A phenylalanine flanked by a glutamate and an arginine marks the helical part of the site studied here, on an AAA family ATPase from Parvibaculum sp. The binder is a 74-residue minibinder that meets this target with two helices and a strand. All structures and effects are computed by prediction, and none is measured.

Target sequence, possibly a single domain: MANMIVALVGMPAAGKSTVASHLQSKFGYKWVRTRDIVRDLGASGNIDSLQSMGAYLSTGAGAAVFCQALFDQIDPNCVNVIDAIRPVDHWQKLQKKYGARAVLVAVTASHALRNKRMIDSGRGESLQMRDTHQVEADIPALIDECSFTIVNCNHLEFRARQLVSFLDYLEAN

Starting binder: MKKFEKKLEKVIKEYNKKYKKLIKKDDDDDEESEEELNKLFDEILYIIKKEGGLKIKKVSYVYDDDLRLRIELD

The binder's helices initially lie against the target's helix around Phe158 and Tyr169, while its strand pairs with the target's backbone at Ser147 and Thr149. Each trial mutates the running best.

## Trial 1: Helix 2 and loops

Together, D27T, E34L, D42E and D66R are predicted to leave binding about unchanged. Leu34 trades a hydrogen bond to the target's His155 for packing against it, and still touches Phe158. Position 42 loses its salt bridge to the target's Arg161, but the binder's Glu35 forms one, perhaps compensating. Positions 27 and 66 make little or no contact. The starting design stays.

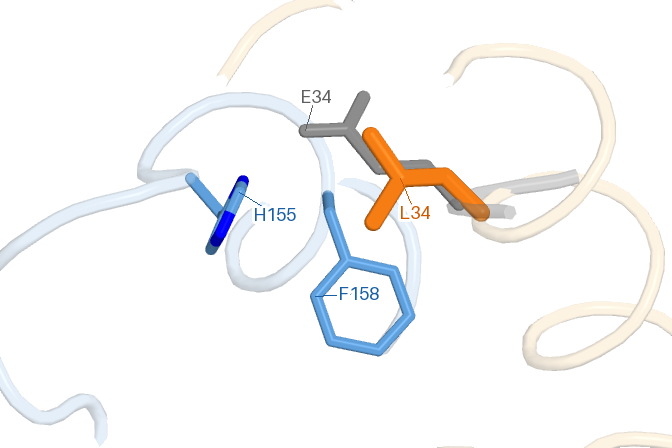
E34L beside His155 and Phe158, with the old side chain gray, the new one orange and target residues blue. In every panel, a dashed line is a polar contact in that particular model; some don't hold up in repeat predictions, and the text doesn't count them.

## Trial 2: Proline in the strand

V59P is predicted to weaken binding greatly and is discarded. Val59 forms backbone hydrogen bonds with the target's Ser147 and Thr149 and packs against Phe148 and Phe166. Proline loses those bonds and the Phe166 contact, and the pose shifts. Lacking an amide hydrogen, it probably cannot sustain the strand pairing.

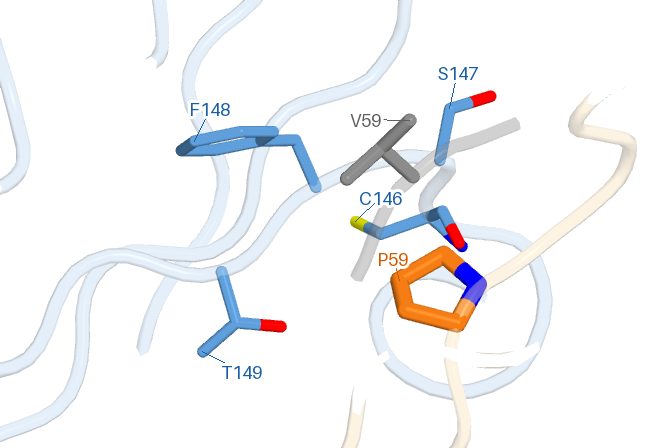
V59P near the target's Ser147, Phe148 and Thr149, with the old binder laid onto the new pose.

## Trial 3: Position 23

No appreciable change in binding is predicted for I23L, which is not kept. On helix 1, isoleucine only grazes the target's Asn154, His155 and Arg159, and leucine only Arg159, so little seems to be at stake.

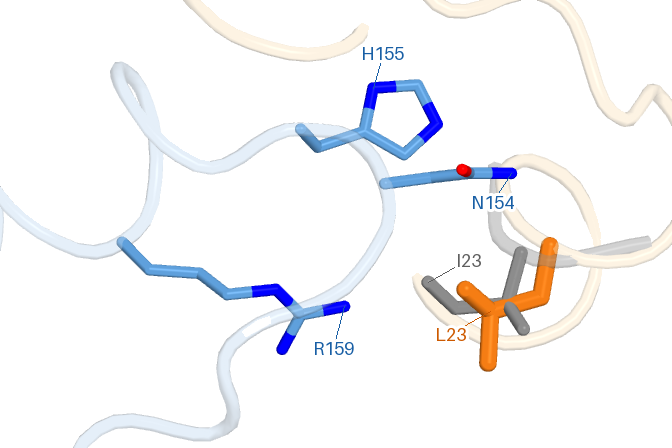
I23L near the target's Asn154, His155 and Arg159.

## Trial 4: Arginine in the strand

V59R is predicted to weaken binding sharply and is rejected. Arginine still touches the target's Phe148 but loses Phe166 and the backbone pairing, and the binder's neighboring Lys58 loses its contacts too. A long, charged side chain probably fits this aromatic patch poorly enough to displace the strand.

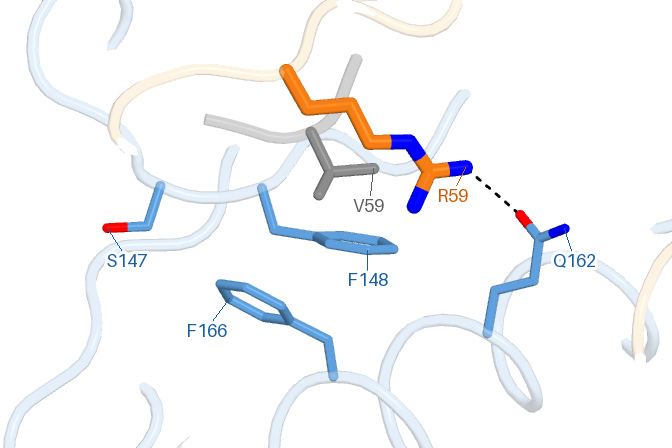
V59R with the target's Ser147, Phe148, Gln162 and Phe166.

## Trial 5: Across the interface

The combination Y15K, L45I, I56F and K58L is predicted to weaken binding severely and is dropped. Beforehand, Tyr15 hydrogen-bonds to the target's Gln162, Leu45 and Ile56 lie against Tyr169, and Lys58 bonds to the backbone of Ile143. The variant cannot be placed reliably on the target, so its contacts offer no explanation.

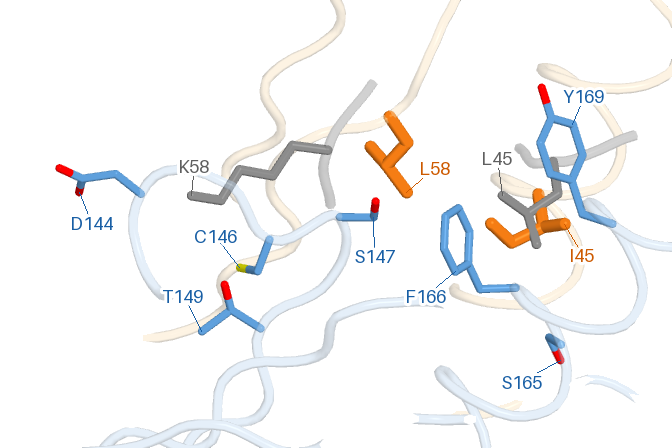
K58L and L45I near the target's Cys146, Ser147 and Tyr169, with the variant laid onto the earlier design's pose.

## Trial 6: Position 56

I56A is predicted to weaken binding, so isoleucine stays. In the loop before the strand, Ile56 packs against the target's Phe166 and Tyr169. Alanine keeps its contacts with Tyr169 but no longer reaches Phe166, and the binder's Leu54 loses a backbone bond to Tyr169. The smaller side chain probably leaves this aromatic surface underfilled.

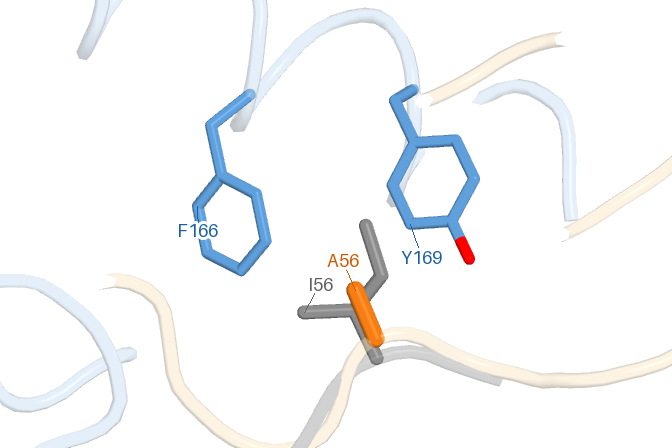
I56A beside the target's Phe166 and Tyr169.

## Trial 7: Position 38

N38I is predicted to strengthen binding and gives a new running best. On helix 2, Asn38 lies against the target's Phe158 and Arg161 without hydrogen-bonding to them. Isoleucine keeps both contacts and reaches Gln162, while the binder's Glu35 gains a salt bridge to Arg161. A hydrophobic group probably suits the ring and the nearby side-chain carbons better than a polar amide does.

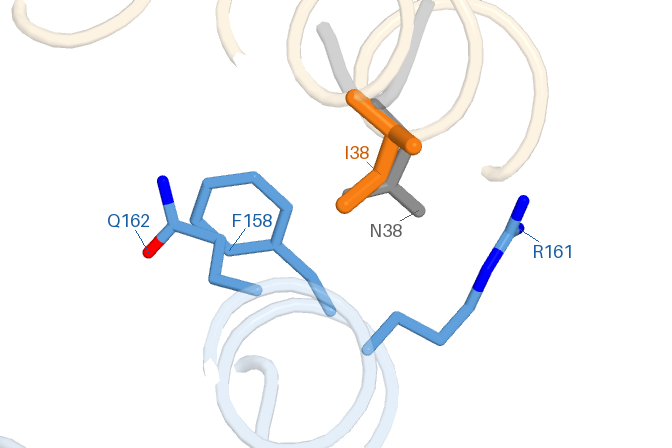
N38I against the target's Phe158, Arg161 and Gln162.

## Trial 8: Both helices and a loop

Added to N38I, the set L22Y, E34I, E35D and Y63E is predicted to strengthen binding further and is carried forward. Tyr22 reaches the target's Phe158 as well as His155. Ile34 gives up glutamate's hydrogen bond to His155 and packs against Glu157, Phe158 and Arg161. Asp35 preserves the Arg161 salt bridge, and position 63 has no lasting contact either way. Fuller enclosure of Phe158 is a plausible cause, although no mutation is isolated, and leucine at 34 accompanied no gain in trial 1.

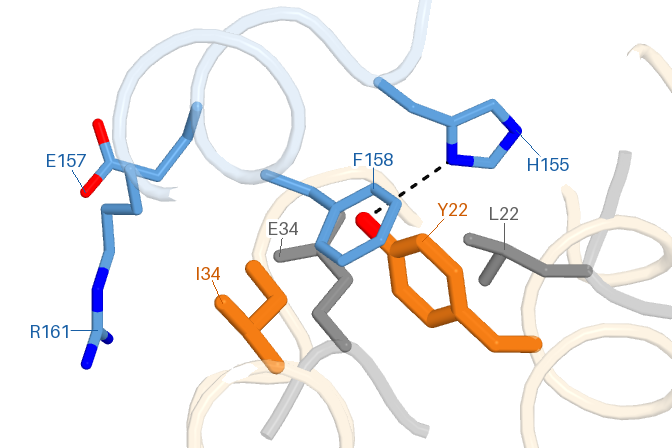
E34I and L22Y around the target's His155, Glu157, Phe158 and Arg161.

## Trial 9: Helices and loops

A large weakening of binding is predicted for I23V, D28S, L37F and K55A, and none is kept. Val23 largely withdraws from the target's His155, Ser28 bonds to the backbone of Asn154, Phe37 touches Phe158 as leucine did, and position 55 remains peripheral. The binder's Tyr22 loses Phe158, and its Tyr61 turns from Thr108 toward Arg159 and Gln162. These changes do not clearly explain so large an effect.

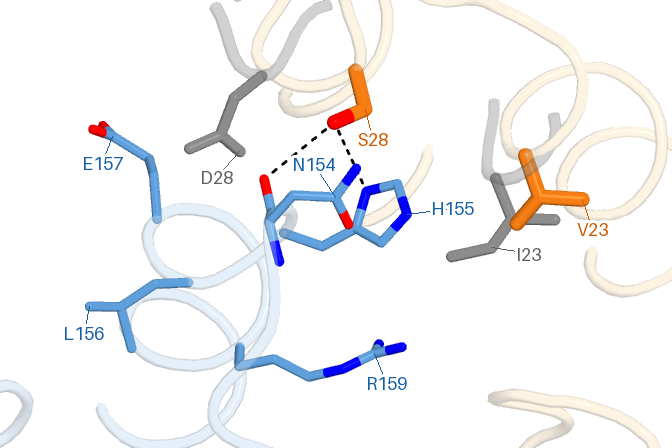
D28S and I23V near the target's Asn154, His155 and Arg159.

## Trial 10: Position 28

D28Q is predicted to leave binding much as it is and is not adopted. Both loop residues lie against the target's Asn154 and His155. Glutamine adds a hydrogen bond to the backbone of His155, which may do little more than replace one to water.

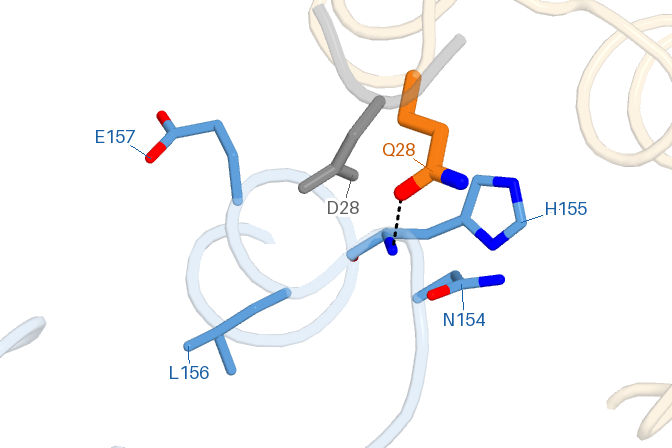
D28Q beside the target's Asn154 and His155.

## Trial 11: Helices and strand

Y22I, D42S, K49N and V59L together are predicted to weaken binding and are discarded. Ile22 gains a backbone bond to the target's His155 but loses Phe158, and Asn49 bonds to Asn173 where lysine bonded to the backbone of Tyr169. Ser42 keeps the bond to Ser165. Unlike proline and arginine, Leu59 preserves the strand pairing and the packing on Phe148 and Phe166, so the cost may lie elsewhere.

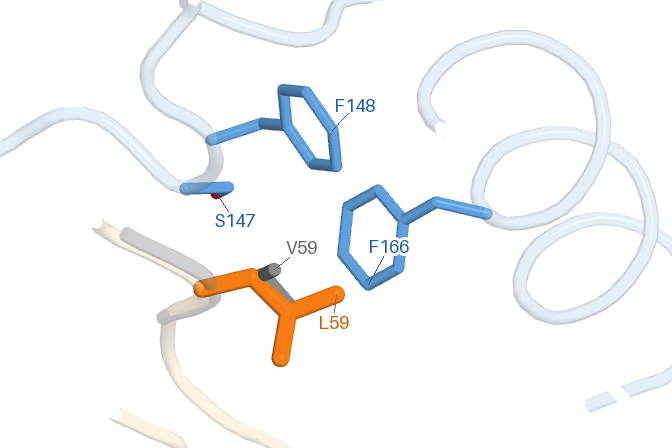
V59L with the target's Ser147, Phe148 and Phe166.

## Trial 12: Position 42

Predicted binding is essentially the same with D42N, and aspartate remains. Both helix 2 residues hydrogen-bond to the target's Ser165, which suggests that this contact needs a polar group but no charge.

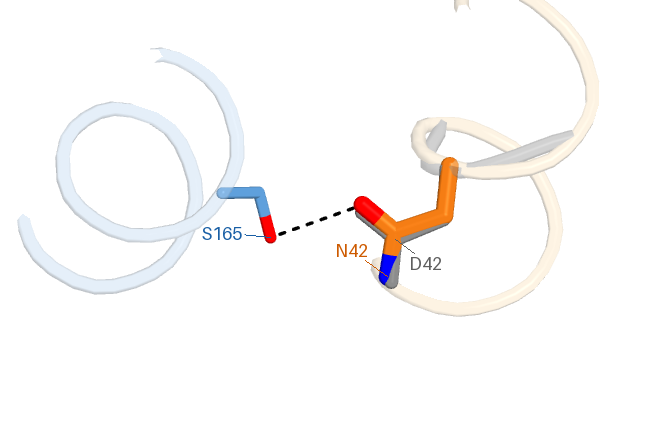
D42N beside the target's Ser165.

## Trial 13: Position 35

D35L is predicted to have little effect on binding and is set aside. Leucine on helix 2 cannot keep aspartate's salt bridge to the target's Arg161, but the binder's Glu31 takes it over. Neighboring acidic residues appear able to stand in for one another.

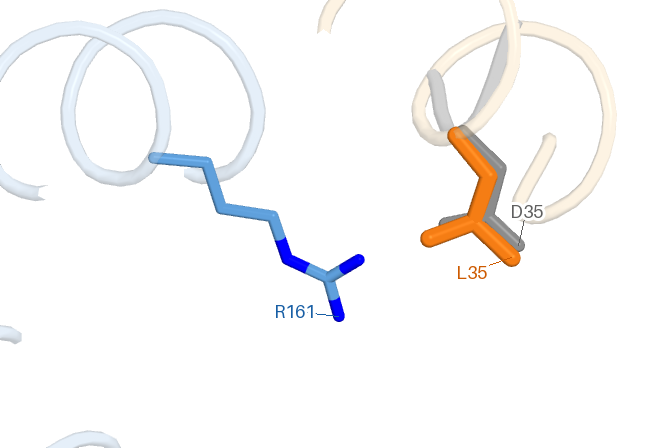
D35L near the target's Arg161.

## Trial 14: Position 19

With Y19Q, binding is predicted to hold steady, and the running best stands. On helix 1, glutamine retains tyrosine's contact with the target's Phe158 and its hydrogen bond to Arg159, though it no longer packs against that arginine. An aromatic ring seems unnecessary here.

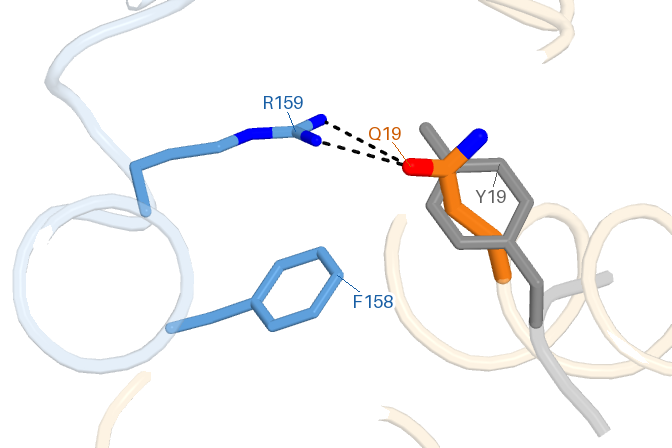
Y19Q beside the target's Phe158 and Arg159.

## Trial 15: Helix 1 and the strand

Y19D, I23Q, K57S and Y61M are jointly predicted to weaken binding and are rejected. Asp19 forms a salt bridge with the target's Arg159 but leaves Phe158, Gln23 loses His155, and position 57 stays marginal. Met61 keeps Val151 but lacks tyrosine's hydrogen bond to Thr108 and its packing on Thr149. The salt bridge apparently cannot offset these scattered losses.

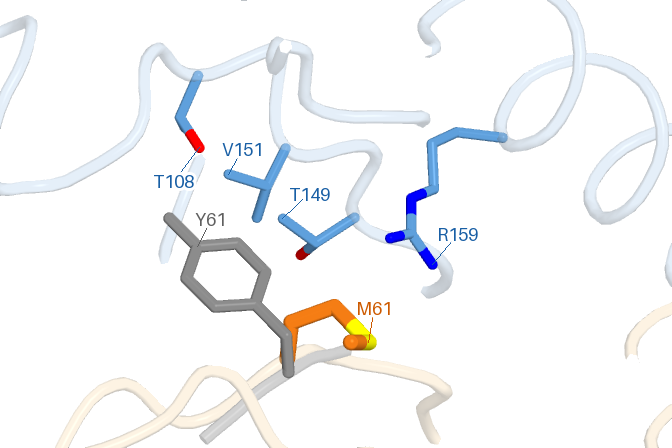
Y61M near the target's Thr108, Thr149 and Val151.

## Trial 16: Helix 2 through the strand

Binding is predicted to weaken greatly with F41Y, L54M, K58V and Y61M, which are not retained. Tyr41 packs against the target's Gln162 and Ser165 as phenylalanine did, and Met54 gains a backbone bond to Tyr169. Val58, however, loses lysine's bond to the backbone of Ile143, Met61 scarcely meets the target, and the binder's Val59 loses Phe148 and its pairing with Thr149. A loosened strand is the likely cause, though no single mutation can be blamed.

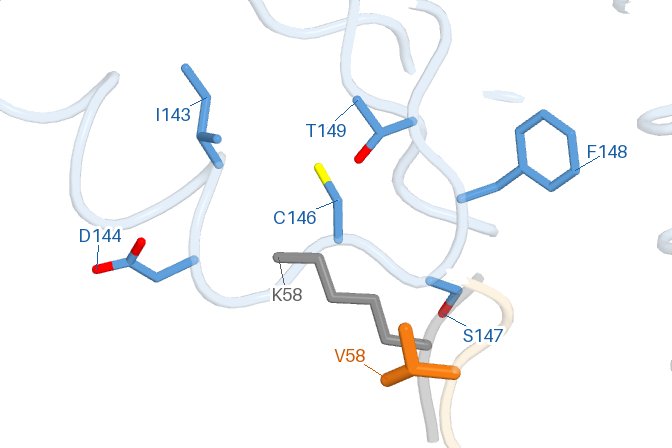
K58V near the target's Ile143, Cys146 and Ser147.

## Trial 17: Position 67

L67F is predicted to make no real difference to binding and is not kept. Either loop residue packs against the target's Val151, and the larger ring finds no further partner.

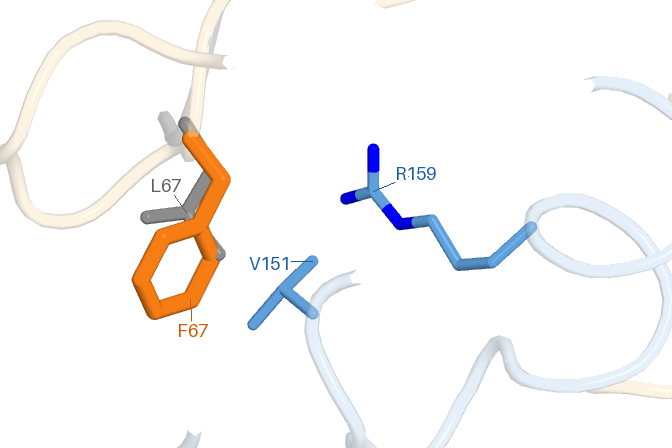
L67F near the target's Val151 and Arg159.

## The resulting design

The best design is that of trial 8, carrying L22Y, E34I, E35D, N38I and Y63E. It is predicted to bind far more strongly than the starting design, with a confidently modelled interface.

Final binder: MKKFEKKLEKVIKEYNKKYKKYIKKDDDDDEESIDELIKLFDEILYIIKKEGGLKIKKVSYVEDDDLRLRIELD

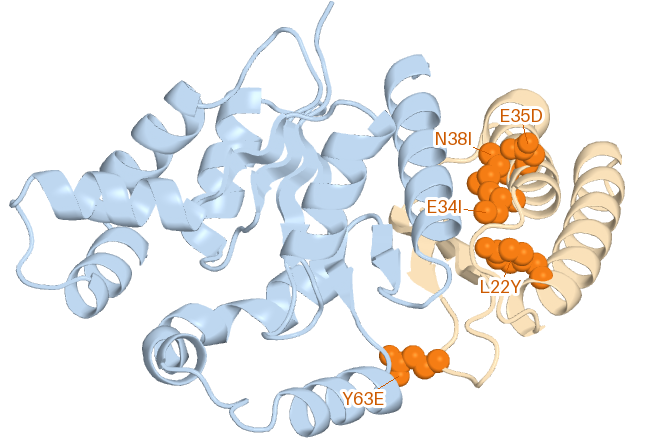
The final complex, with the target pale blue, the binder pale orange and side chains that differ from the start as orange spheres.

## What the target wants

The predictions favor hydrophobic cover around the target's Phe158. The clearest support is for isoleucine at binder position 38, with Tyr22 and Ile34 supported as part of a group and Leu37 alongside. Polar contacts nearby are more flexible: binder position 19 accepts glutamine, 42 accepts asparagine, and the acid facing the target's Arg161 can come from more than one position.

They also favor an intact strand paired with the target's Ser147 and Thr149, with an aliphatic residue such as valine at binder position 59 against Phe148 and Phe166, and a bulky hydrophobic one at 56 beside Tyr169. Proline or arginine at 59 and alanine at 56 are best avoided. The binder's Lys58 and Tyr61 are worth keeping, since every variant replacing either is predicted to bind more weakly, although always with other mutations present.